Side-chain replacements in a nanobody against an EthD family reductase

Target, an EthD family reductase from an Alphaproteobacteria bacterium: MTHAFVVQLHIPAEHEAEFNRVYDTEHFPMLSKVPGVRSAARYRLEHSTVPGMQRYLTIYELDSPDVMKSAAWEKAGAYGDWATNIRPLLTSRHHSVFERIA

Starting nanobody, numbered sequentially rather than by an antibody scheme: AVQLQASGGGFVQPGGSLRLSCAASGFTSSITIMGWFRQAPGKEREFVSAIVVRSGSAYYADSVKGRFTISRDNSKNTVYLQMNSLRAEDTATYYCAAIDLSKDLKPPWDYWGQGTQVTVSS

A model of the two together, with the target as the first chain:
């Protein structure tokens, strides 16, 4: 049974360019290549009825929640500039895991 | 198999311009980013520019911002690097590269072309 790992992030405008560079060229591709990640996509907020909704969304389709407990996932998440240079600048982040029901 | 062919290098005077091309064969939808790196003799390879295939979003190293422009021709699976206001420190072998999300974890950049030499000298 597959699961969706949903990441919602917000970052101040002055850091947005570097956030997207590191995400697109380091963090997102490294996590997407972890064994057990079936697919992944990044989205930018177009519209929301929720005031202050995070502007960036990533969805990883996983074979199971155990993928996120793997050594490969941990190493991929630590790669490059994300953990050291980008993560401290985030002002909002929500992580959710959903089980696929249809 | 994916193959990247870089071309367009040459000799140019400071302040001059060159346009590099990177043609991809065997292109698949799992290739999400194409980009350029460069390596001068005795130095490590360094990031120059990248473009996200789907959105066209472009990224640049600080040393080339405002002088270099990356673009893509969707119909030909070809990426270009327009290099303006060239300086002696831009002298390097320039390599095209691509990220394939279906590939192995270890390096984020999965495919590399042969280099094309850019030499900027007065």
């Amino acid at each position: 049974m597959t699961h969706a790992f949903v990441v919602q992030l917000h970052i101040p405008a002055e850091h947005e360019a570097e956030f997207n560079r590191v995400y697109d060229t380091e963090h997102f591709p490294m996590l997407s290549k972890v064994p057990g990640v079936r697919s992944a996509a990044r989205y930018r907020l177009e519209h929301s009825t929720v005031p202050g909704m995070q502007r960036y969304l990533t969805i990883y389709e996983l074979d199971s929640p155990d993928v996120m407990k793997s050594a490969a996932w941990e190493k991929a998440g630590a790669y490059g500039d994300w953990a050291t240079n980008i993560r401290p600048l985030l002002t909002s982040r929500h992580h959710s895991v959903f089980e696929r029901i249809a | 198999a994916v193959q990247l062919q870089a071309s367009g290098g040459g000799f140019v005077q400071p302040g001059g311009s060159l346009r590099l091309s990177c043609a991809a064969s065997g292109f698949t939808s799992s290739i999400t980013i194409m980009g350029w790196f460069r390596q001068a003799p005795g130095k490590e390879r360094e990031f120059v520019s990248a473009i996200v295939v789907r959105s066209g979003s472009a990224y640049y190293a600080d040393s080339v911002k405002g002088r270099f422009t990356i673009s893509r021709d969707n119909s030909k699976n070809t990426v270009y690097l327009q290099m303006n206001s060239l300086r002696a420190e831009d002298t390097a072998t320039y390599y095209c590269a691509a990220i394939d999300l279906s590939k192995d974890l270890k390096p984020p950049w999965d495919y590399w072309g042969q280099g094309t030499q850019v030499t900027v000298s007065s």

Every structure and outcome here is a computed prediction, not a laboratory measurement.

1. The starting nanobody is the first template, the best design so far on which each mutant is built. Its CDR3 residue Leu105 rests against target Met30 and Ala72. Is predicted binding tighter, looser or the same with L105M? Result: About the same, so Leu105 stays. Methionine keeps those neighbors and also reaches target Lys33, Val34 and Ala76. Its greater flexibility may offset the wider contact.

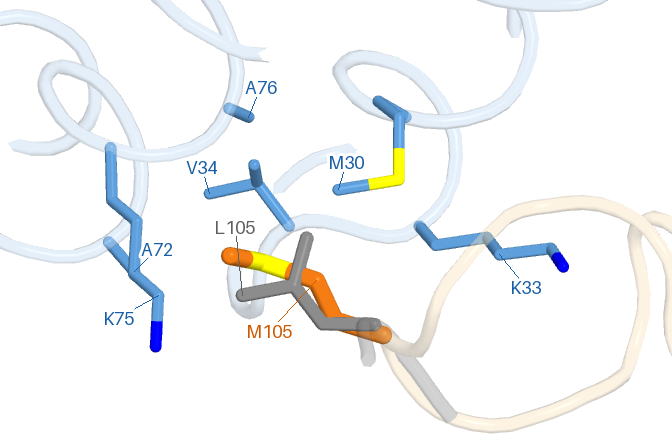
L105M, with the old side chain in gray, the new one in orange, and target Met30, Lys33, Val34, Ala72, Lys75 and Ala76 in blue. Only one of the repeated predictions is pictured each time, with dashes for its possible hydrogen bonds; the text counts only contacts that most of the models share.

2. Binder Thr32, in CDR1, has no steady target contact. Pro108, in CDR3, touches target Met30 and Tyr79 and makes a backbone hydrogen bond to Lys33. True or false: T32I+P108L costs predicted binding. Result: False; predicted binding improves, and this mutant becomes the template. Ile32 meets target Phe28, Leu108 adds target Pro29, and the backbone of binder Asp104 bonds to Lys33. Binder Ile33 eases away from target Asp24 and Thr25, and binder Ile99 from Thr25. Covering more nonpolar surface probably helps, though neither replacement can be credited alone.

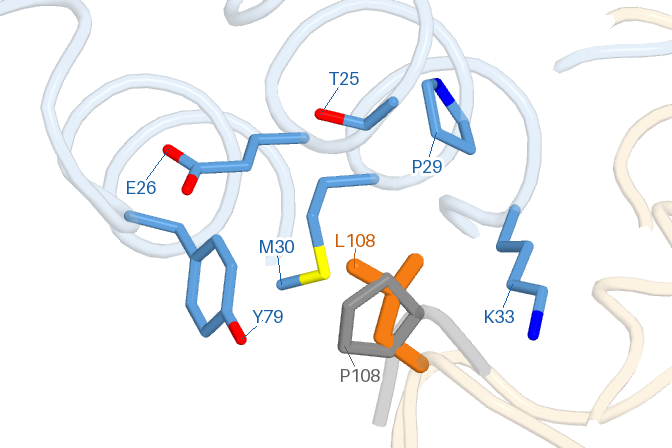
P108L beside target Thr25, Glu26, Pro29, Met30, Lys33 and Tyr79.

3. Binder Tyr59, in CDR2, lies across Asn20, Arg21, Asp24 and Thr25 on a target helix, hydrogen bonding to Asp24. Binder Ile33 in CDR1 grazes Asp24, and Ile99 in CDR3 touches target Pro29. Could you check whether I33R+Y59Q+I99A makes a stronger predicted partner? Result: No, a far weaker one, with no reliably modelled placement on the target. The template stands. Losing the aromatic ring, adding a bulky charge or shrinking a nonpolar side chain could each contribute.

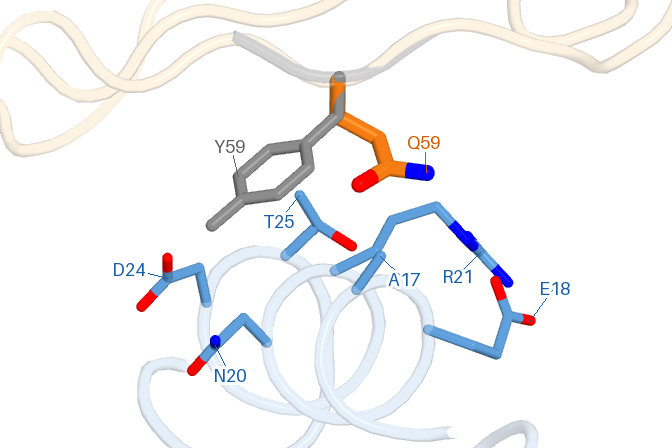
Y59Q laid onto the earlier design's pose, near target Asn20, Arg21, Asp24 and Thr25.

4. Binder Leu108 sits against target Pro29, Met30 and Tyr79, its backbone bonded to Lys33. Gain, loss or no change in predicted binding from L108V? Result: A large loss, and Leu108 is kept. The binding geometry becomes uncertain. Valine may be too short to fill leucine's place, while offering neither proline's backbone restraint nor a polar interaction in return.

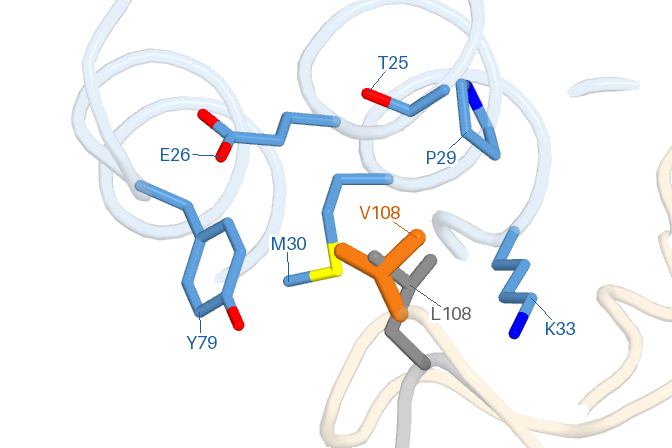
L108V among target residues including Pro29, Met30, Lys33 and Tyr79.

5. Binder Tyr59 covers the target helix around Asp24. In CDR3, Asp100 brushes target Lys33, and Leu101 touches target Pro29 and Ser32. What is the verdict on Y59Q+D100Q+L101F: tighter, looser or the same predicted binding? Result: Far looser, with no dependable model of the complex, so the template is unchanged. Y59Q is a suspect because mutant 3 shares it, but neither mutant isolates it.

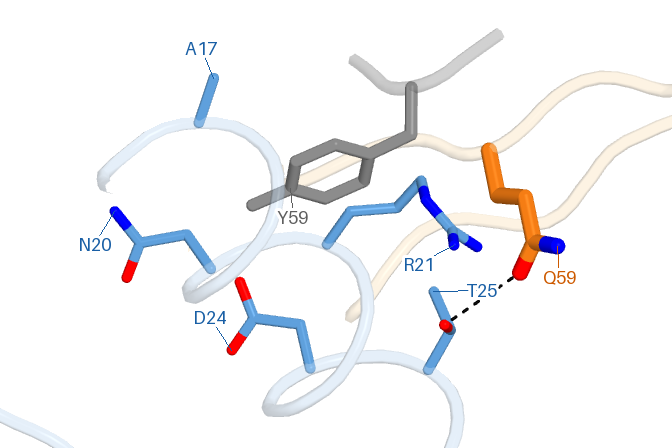
Y59Q with target Ala17, Asn20, Arg21, Asp24 and Thr25.

6. Binder Ile32 contacts target Phe28, Val52 in CDR2 contacts target Asp24, and Leu101 contacts target Pro29 and Ser32. True or false: I32S+V52R+L101Y costs predicted binding. Result: True, a great deal is lost, and the mutant is set aside. Its position on the target is too uncertain to assign contacts. Serine offers less nonpolar surface, while arginine and tyrosine may crowd their sites; these effects cannot be separated.

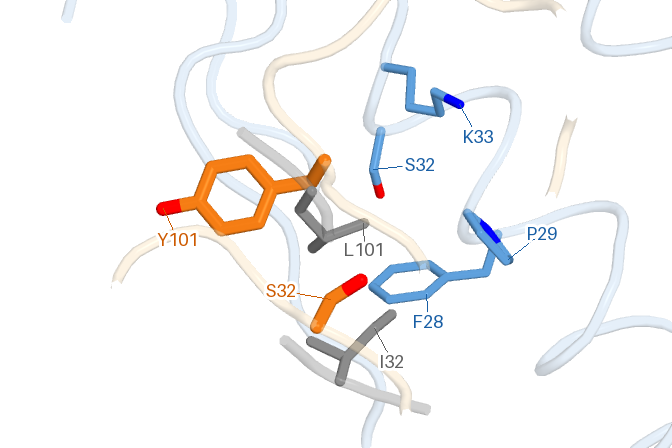
L101Y and I32S near target Phe28, Pro29, Ser32 and Lys33.

7. Binder Tyr59 spans target Asn20, Arg21, Asp24 and Thr25, with its hydrogen bond to Asp24. Is Y59T expected to give the target a stronger partner than the template? Result: No, a far weaker one, and Tyr59 stays. This replacement alone leaves the nanobody without a convincing docked position. Threonine has a hydroxyl too, but probably lacks the reach and broad face of the tyrosine ring.

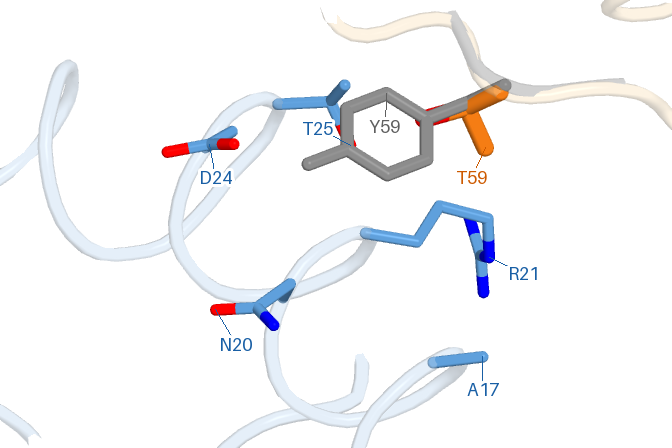
Y59T laid onto the earlier design's pose, with target Ala17, Asn20, Arg21, Asp24 and Thr25.

8. Binder Pro107, in CDR3, hydrogen bonds through its backbone to target Lys33. Does P107R bring a predicted gain, a loss or no change? Result: A gain, and Arg107 joins the template. The backbone bond persists, and binder Leu108 picks up target Glu26, while binder Asp104 loses its bond to Lys33 and Leu105 leaves target Met30. Arginine adds no contact of its own, so the benefit may come from letting the loop settle differently without proline.

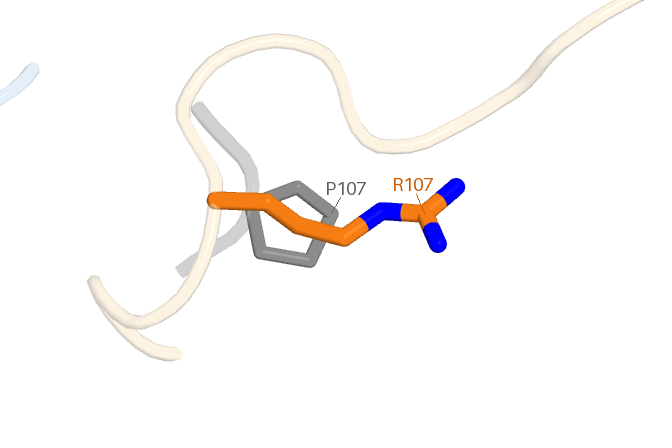
P107R, with no target residue close enough to be drawn.

9. Binder Asp104, in CDR3, now only skims target Lys33. Give a verdict on D104G: tighter, looser or the same predicted binding? Result: Tighter, and Gly104 is carried forward. Its backbone bonds to Lys33, and binder Leu105 regains target Met30. Glycine allows backbone angles that other residues resist, which may help the loop turn toward the lysine.

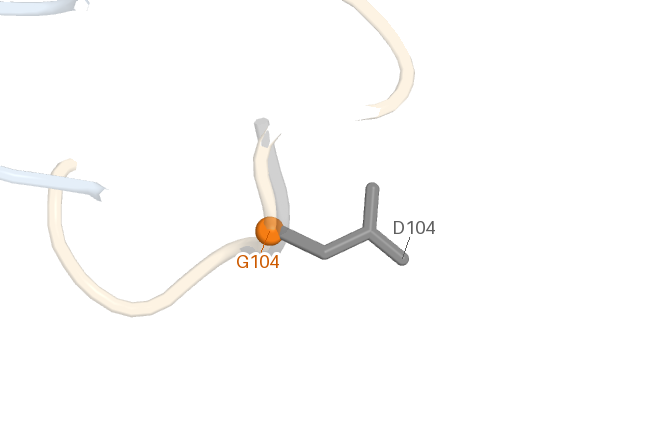
D104G, with no target residue near enough to appear.

10. Binder Tyr59 still lies along its target helix, now hydrogen bonding to the backbone of Asn20 as well as to Asp24. True or false: Y59R weakens predicted binding. Result: True, severely, and the template keeps Tyr59. No trustworthy arrangement of the complex emerges. Arginine could in principle pair with target Asp24, but target Arg21 is also close. As with threonine, the missing ring is a likely cause.

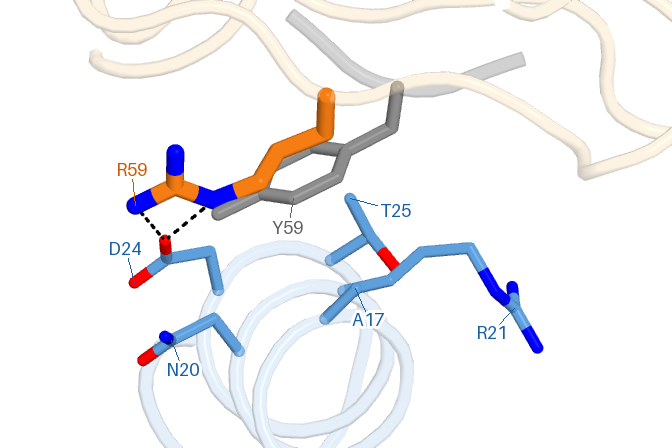
Y59R facing target Ala17, Asn20, Arg21, Asp24 and Thr25.

11. Binder Asp100 makes only glancing contact with target Lys33. Gain, loss or no change in computed binding from D100Q? Result: A large loss, so Asp100 remains. Gln100 forms a backbone hydrogen bond to Lys33, but binder Ile32, Leu101 and Leu105 lose target Phe28, Pro29 and Met30, respectively. Aspartate may hold CDR3 in shape or complement the lysine's charge. This replacement could also have contributed to the loss in mutant 5.

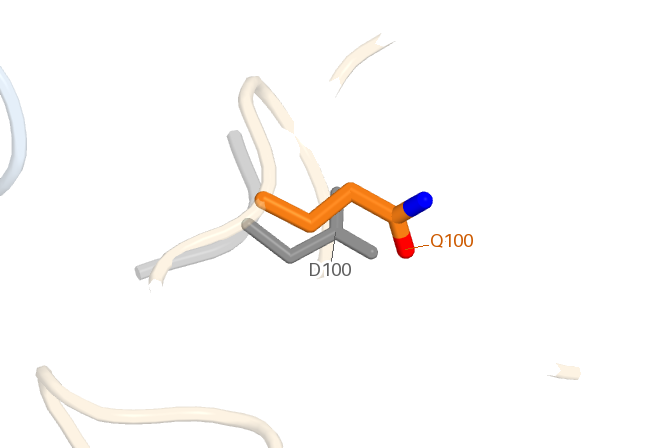
D100Q, with no target residue within drawing range.

12. Binder Val52 leans on target Asp24. Is V52N predicted to make the nanobody a stronger partner? Result: No, a much weaker one, and Val52 is retained. Asn52 finds no lasting target contact, and binder Tyr59 loses its bond to the backbone of target Asn20. A compact nonpolar side chain here may help seat CDR2, even though it faces an acidic residue.

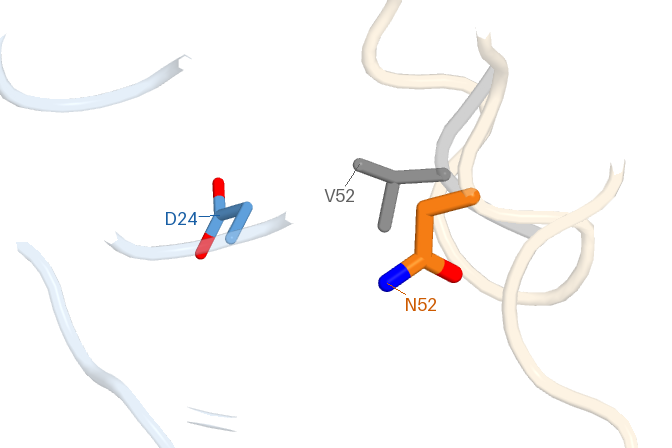
V52N beside target Asp24.

13. Binder Leu101 touches target Pro29 and Ser32; Leu105 touches target Met30, Lys33 and Val34; and Leu108 touches target Pro29, Met30 and Tyr79 while bonding to Lys33. Is modelled binding tighter, looser or the same with L101I+L105I+L108T? Result: About the same, so the template holds. Ile101 keeps its neighbors, and Ile105 trades Met30 for target Ala72 and Lys75. Thr108 gives up Pro29 but hydrogen bonds to Tyr79. Elsewhere, binder Ile32 gains Pro29, Tyr59 loses target Thr25, and Gly104 loses its bond to Lys33. The new bond to Tyr79 may explain why threonine is tolerated where similarly sized valine is not, although the surrounding sequence also differs.

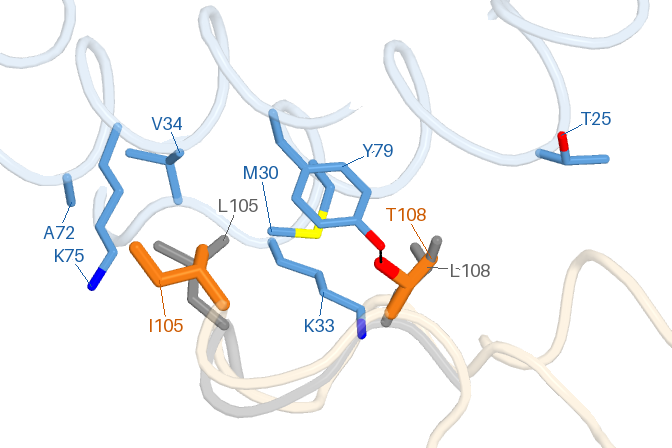
L108T and L105I with target Thr25, Met30, Lys33, Val34, Ala72, Lys75 and Tyr79.

14. Binder Leu108 nestles against target Pro29, Met30 and Tyr79, with a backbone bond to Lys33. True or false: L108F costs predicted binding. Result: True, and heavily, so Leu108 stays. Phenylalanine keeps all those contacts and adds target Thr25 and Glu26, so the contacts alone do not explain the loss. The rigid ring may strain the fit or screen polar groups from water.

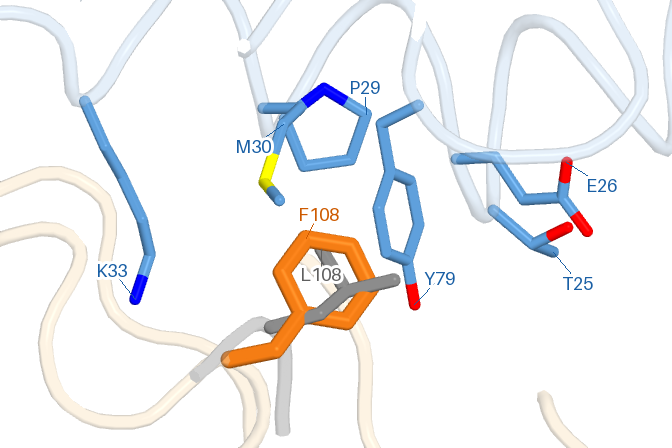
L108F among target Thr25, Glu26, Pro29, Met30, Lys33 and Tyr79.

15. Binder Ile33 lightly touches target Asp24. Could you check whether I33V gives a stronger predicted partner than the template? Result: Yes, a stronger one, which becomes the template. Val33 only grazes target Asp24 and Thr25, but binder Ile32 gains target Pro29 and Leu105 gains target Ala72. The smaller side chain may let the loops sit closer to the target.

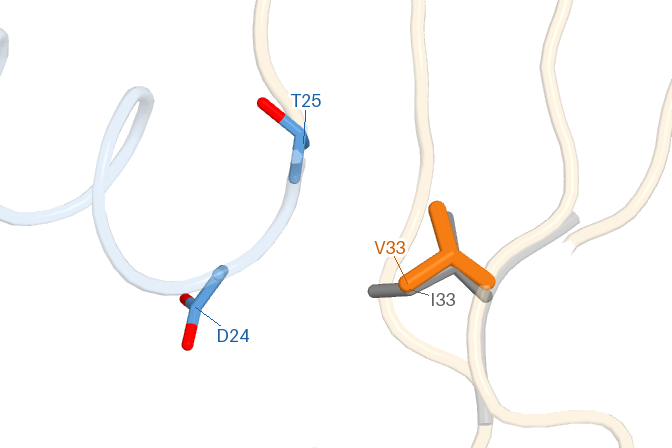
I33V near target Asp24 and Thr25.

16. Binder Lys103, in CDR3, has marginal contact with target Lys33. Is a gain, a loss or no change predicted for K103D? Result: A large loss, and Lys103 is kept. Despite its opposite charge, Asp103 still scarcely meets Lys33. Binder Leu101 loses target Pro29, and Gly104 loses its bond to Lys33. The added negative charge may distort CDR3, which already carries Asp100 and Asp110.

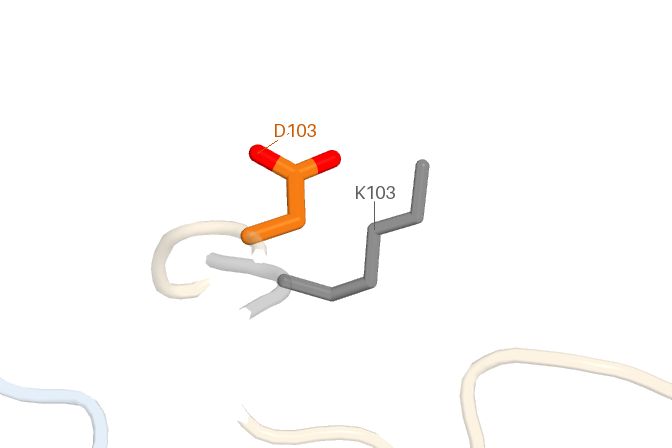
K103D, with no target residue close enough to show.

17. The template's Lys103 just reaches target Lys33. What is the verdict on K103R: tighter, looser or the same predicted binding? Result: About the same, leaving the template unchanged. Arginine makes similarly faint contact. Taken with the aspartate mutant, this suggests that charge matters more here than the exact shape of the side chain.

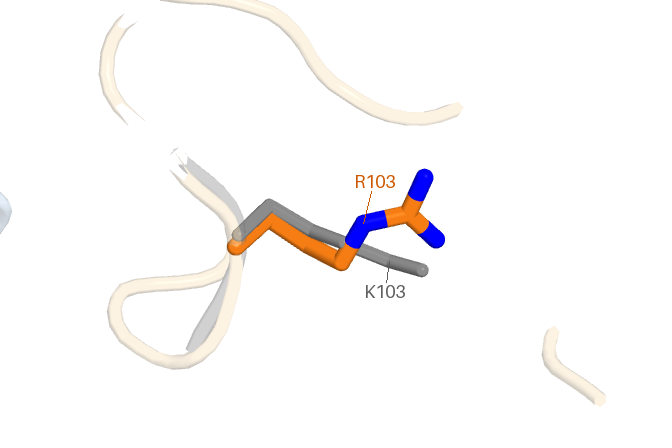
K103R, with the target's residues too distant to be drawn.

18. Binder Ser30, in CDR1, has no consistent target contact. Leu101 touches target Pro29 and Ser32, and Leu105 touches target Met30, Lys33, Val34 and Ala72. True or false: S30N+L101V+L105I costs predicted binding. Result: False; predicted binding improves, and all three replacements are kept. Asn30 remains unengaged, Val101 retains only Ser32, and Ile105 adds target Lys75, while binder Leu108 loses Pro29. The wider contact of Ile105 may help, but no mutant isolates it, and it also appears in the neutral mutant 13.

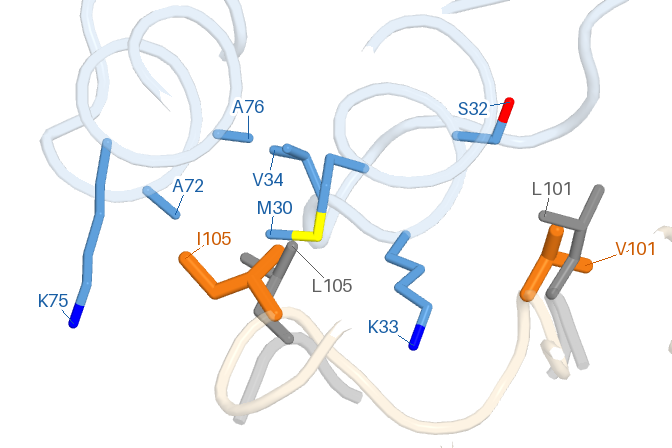
L105I and L101V with target Met30, Ser32, Lys33, Val34, Ala72, Lys75 and Ala76.

Mutant 18 is the best design overall, with a confidently modelled interface and far better predicted binding than the start. It carries S30N+T32I+I33V+L101V+D104G+L105I+P107R+P108L.

Final sequence: AVQLQASGGGFVQPGGSLRLSCAASGFTSNIIVMGWFRQAPGKEREFVSAIVVRSGSAYYADSVKGRFTISRDNSKNTVYLQMNSLRAEDTATYYCAAIDVSKGIKRLWDYWGQGTQVTVSS

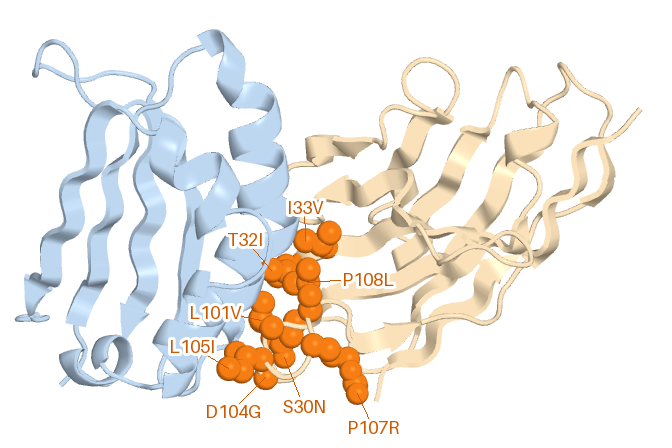
The whole final complex, with the target in pale blue, the binder in pale orange and side chains that differ from the start as orange spheres.

Against the target's helical surface from Asn20 to Thr25, the predictions favor a tyrosine at binder position 59, supplying both a broad ring and hydrogen bonds. They also favor a compact nonpolar Val52, and valine over isoleucine at 33. Farther along, binder Ile32, Ile99 and Val101 provide aliphatic cover for target Phe28, Pro29 and Ser32. Binder Ile105 and Leu108 share target Met30 and extend to target Ala72 and Tyr79, respectively.

Around target Lys33, the favored design offers backbone hydrogen bonds from binder Gly104, Arg107 and Leu108, and a salt bridge from Asp110. The predictions also favor keeping binder Asp100 and a positive residue at 103, although both hardly touch the target.

In the binder, they disfavor threonine or arginine at 59, asparagine at 52, glutamine at 100, aspartate at 103, and either valine or phenylalanine at 108. Side chains that fit their sites and appear to preserve the shape of the loops fare better in these predictions than those that merely add contacts or place an opposite charge nearby.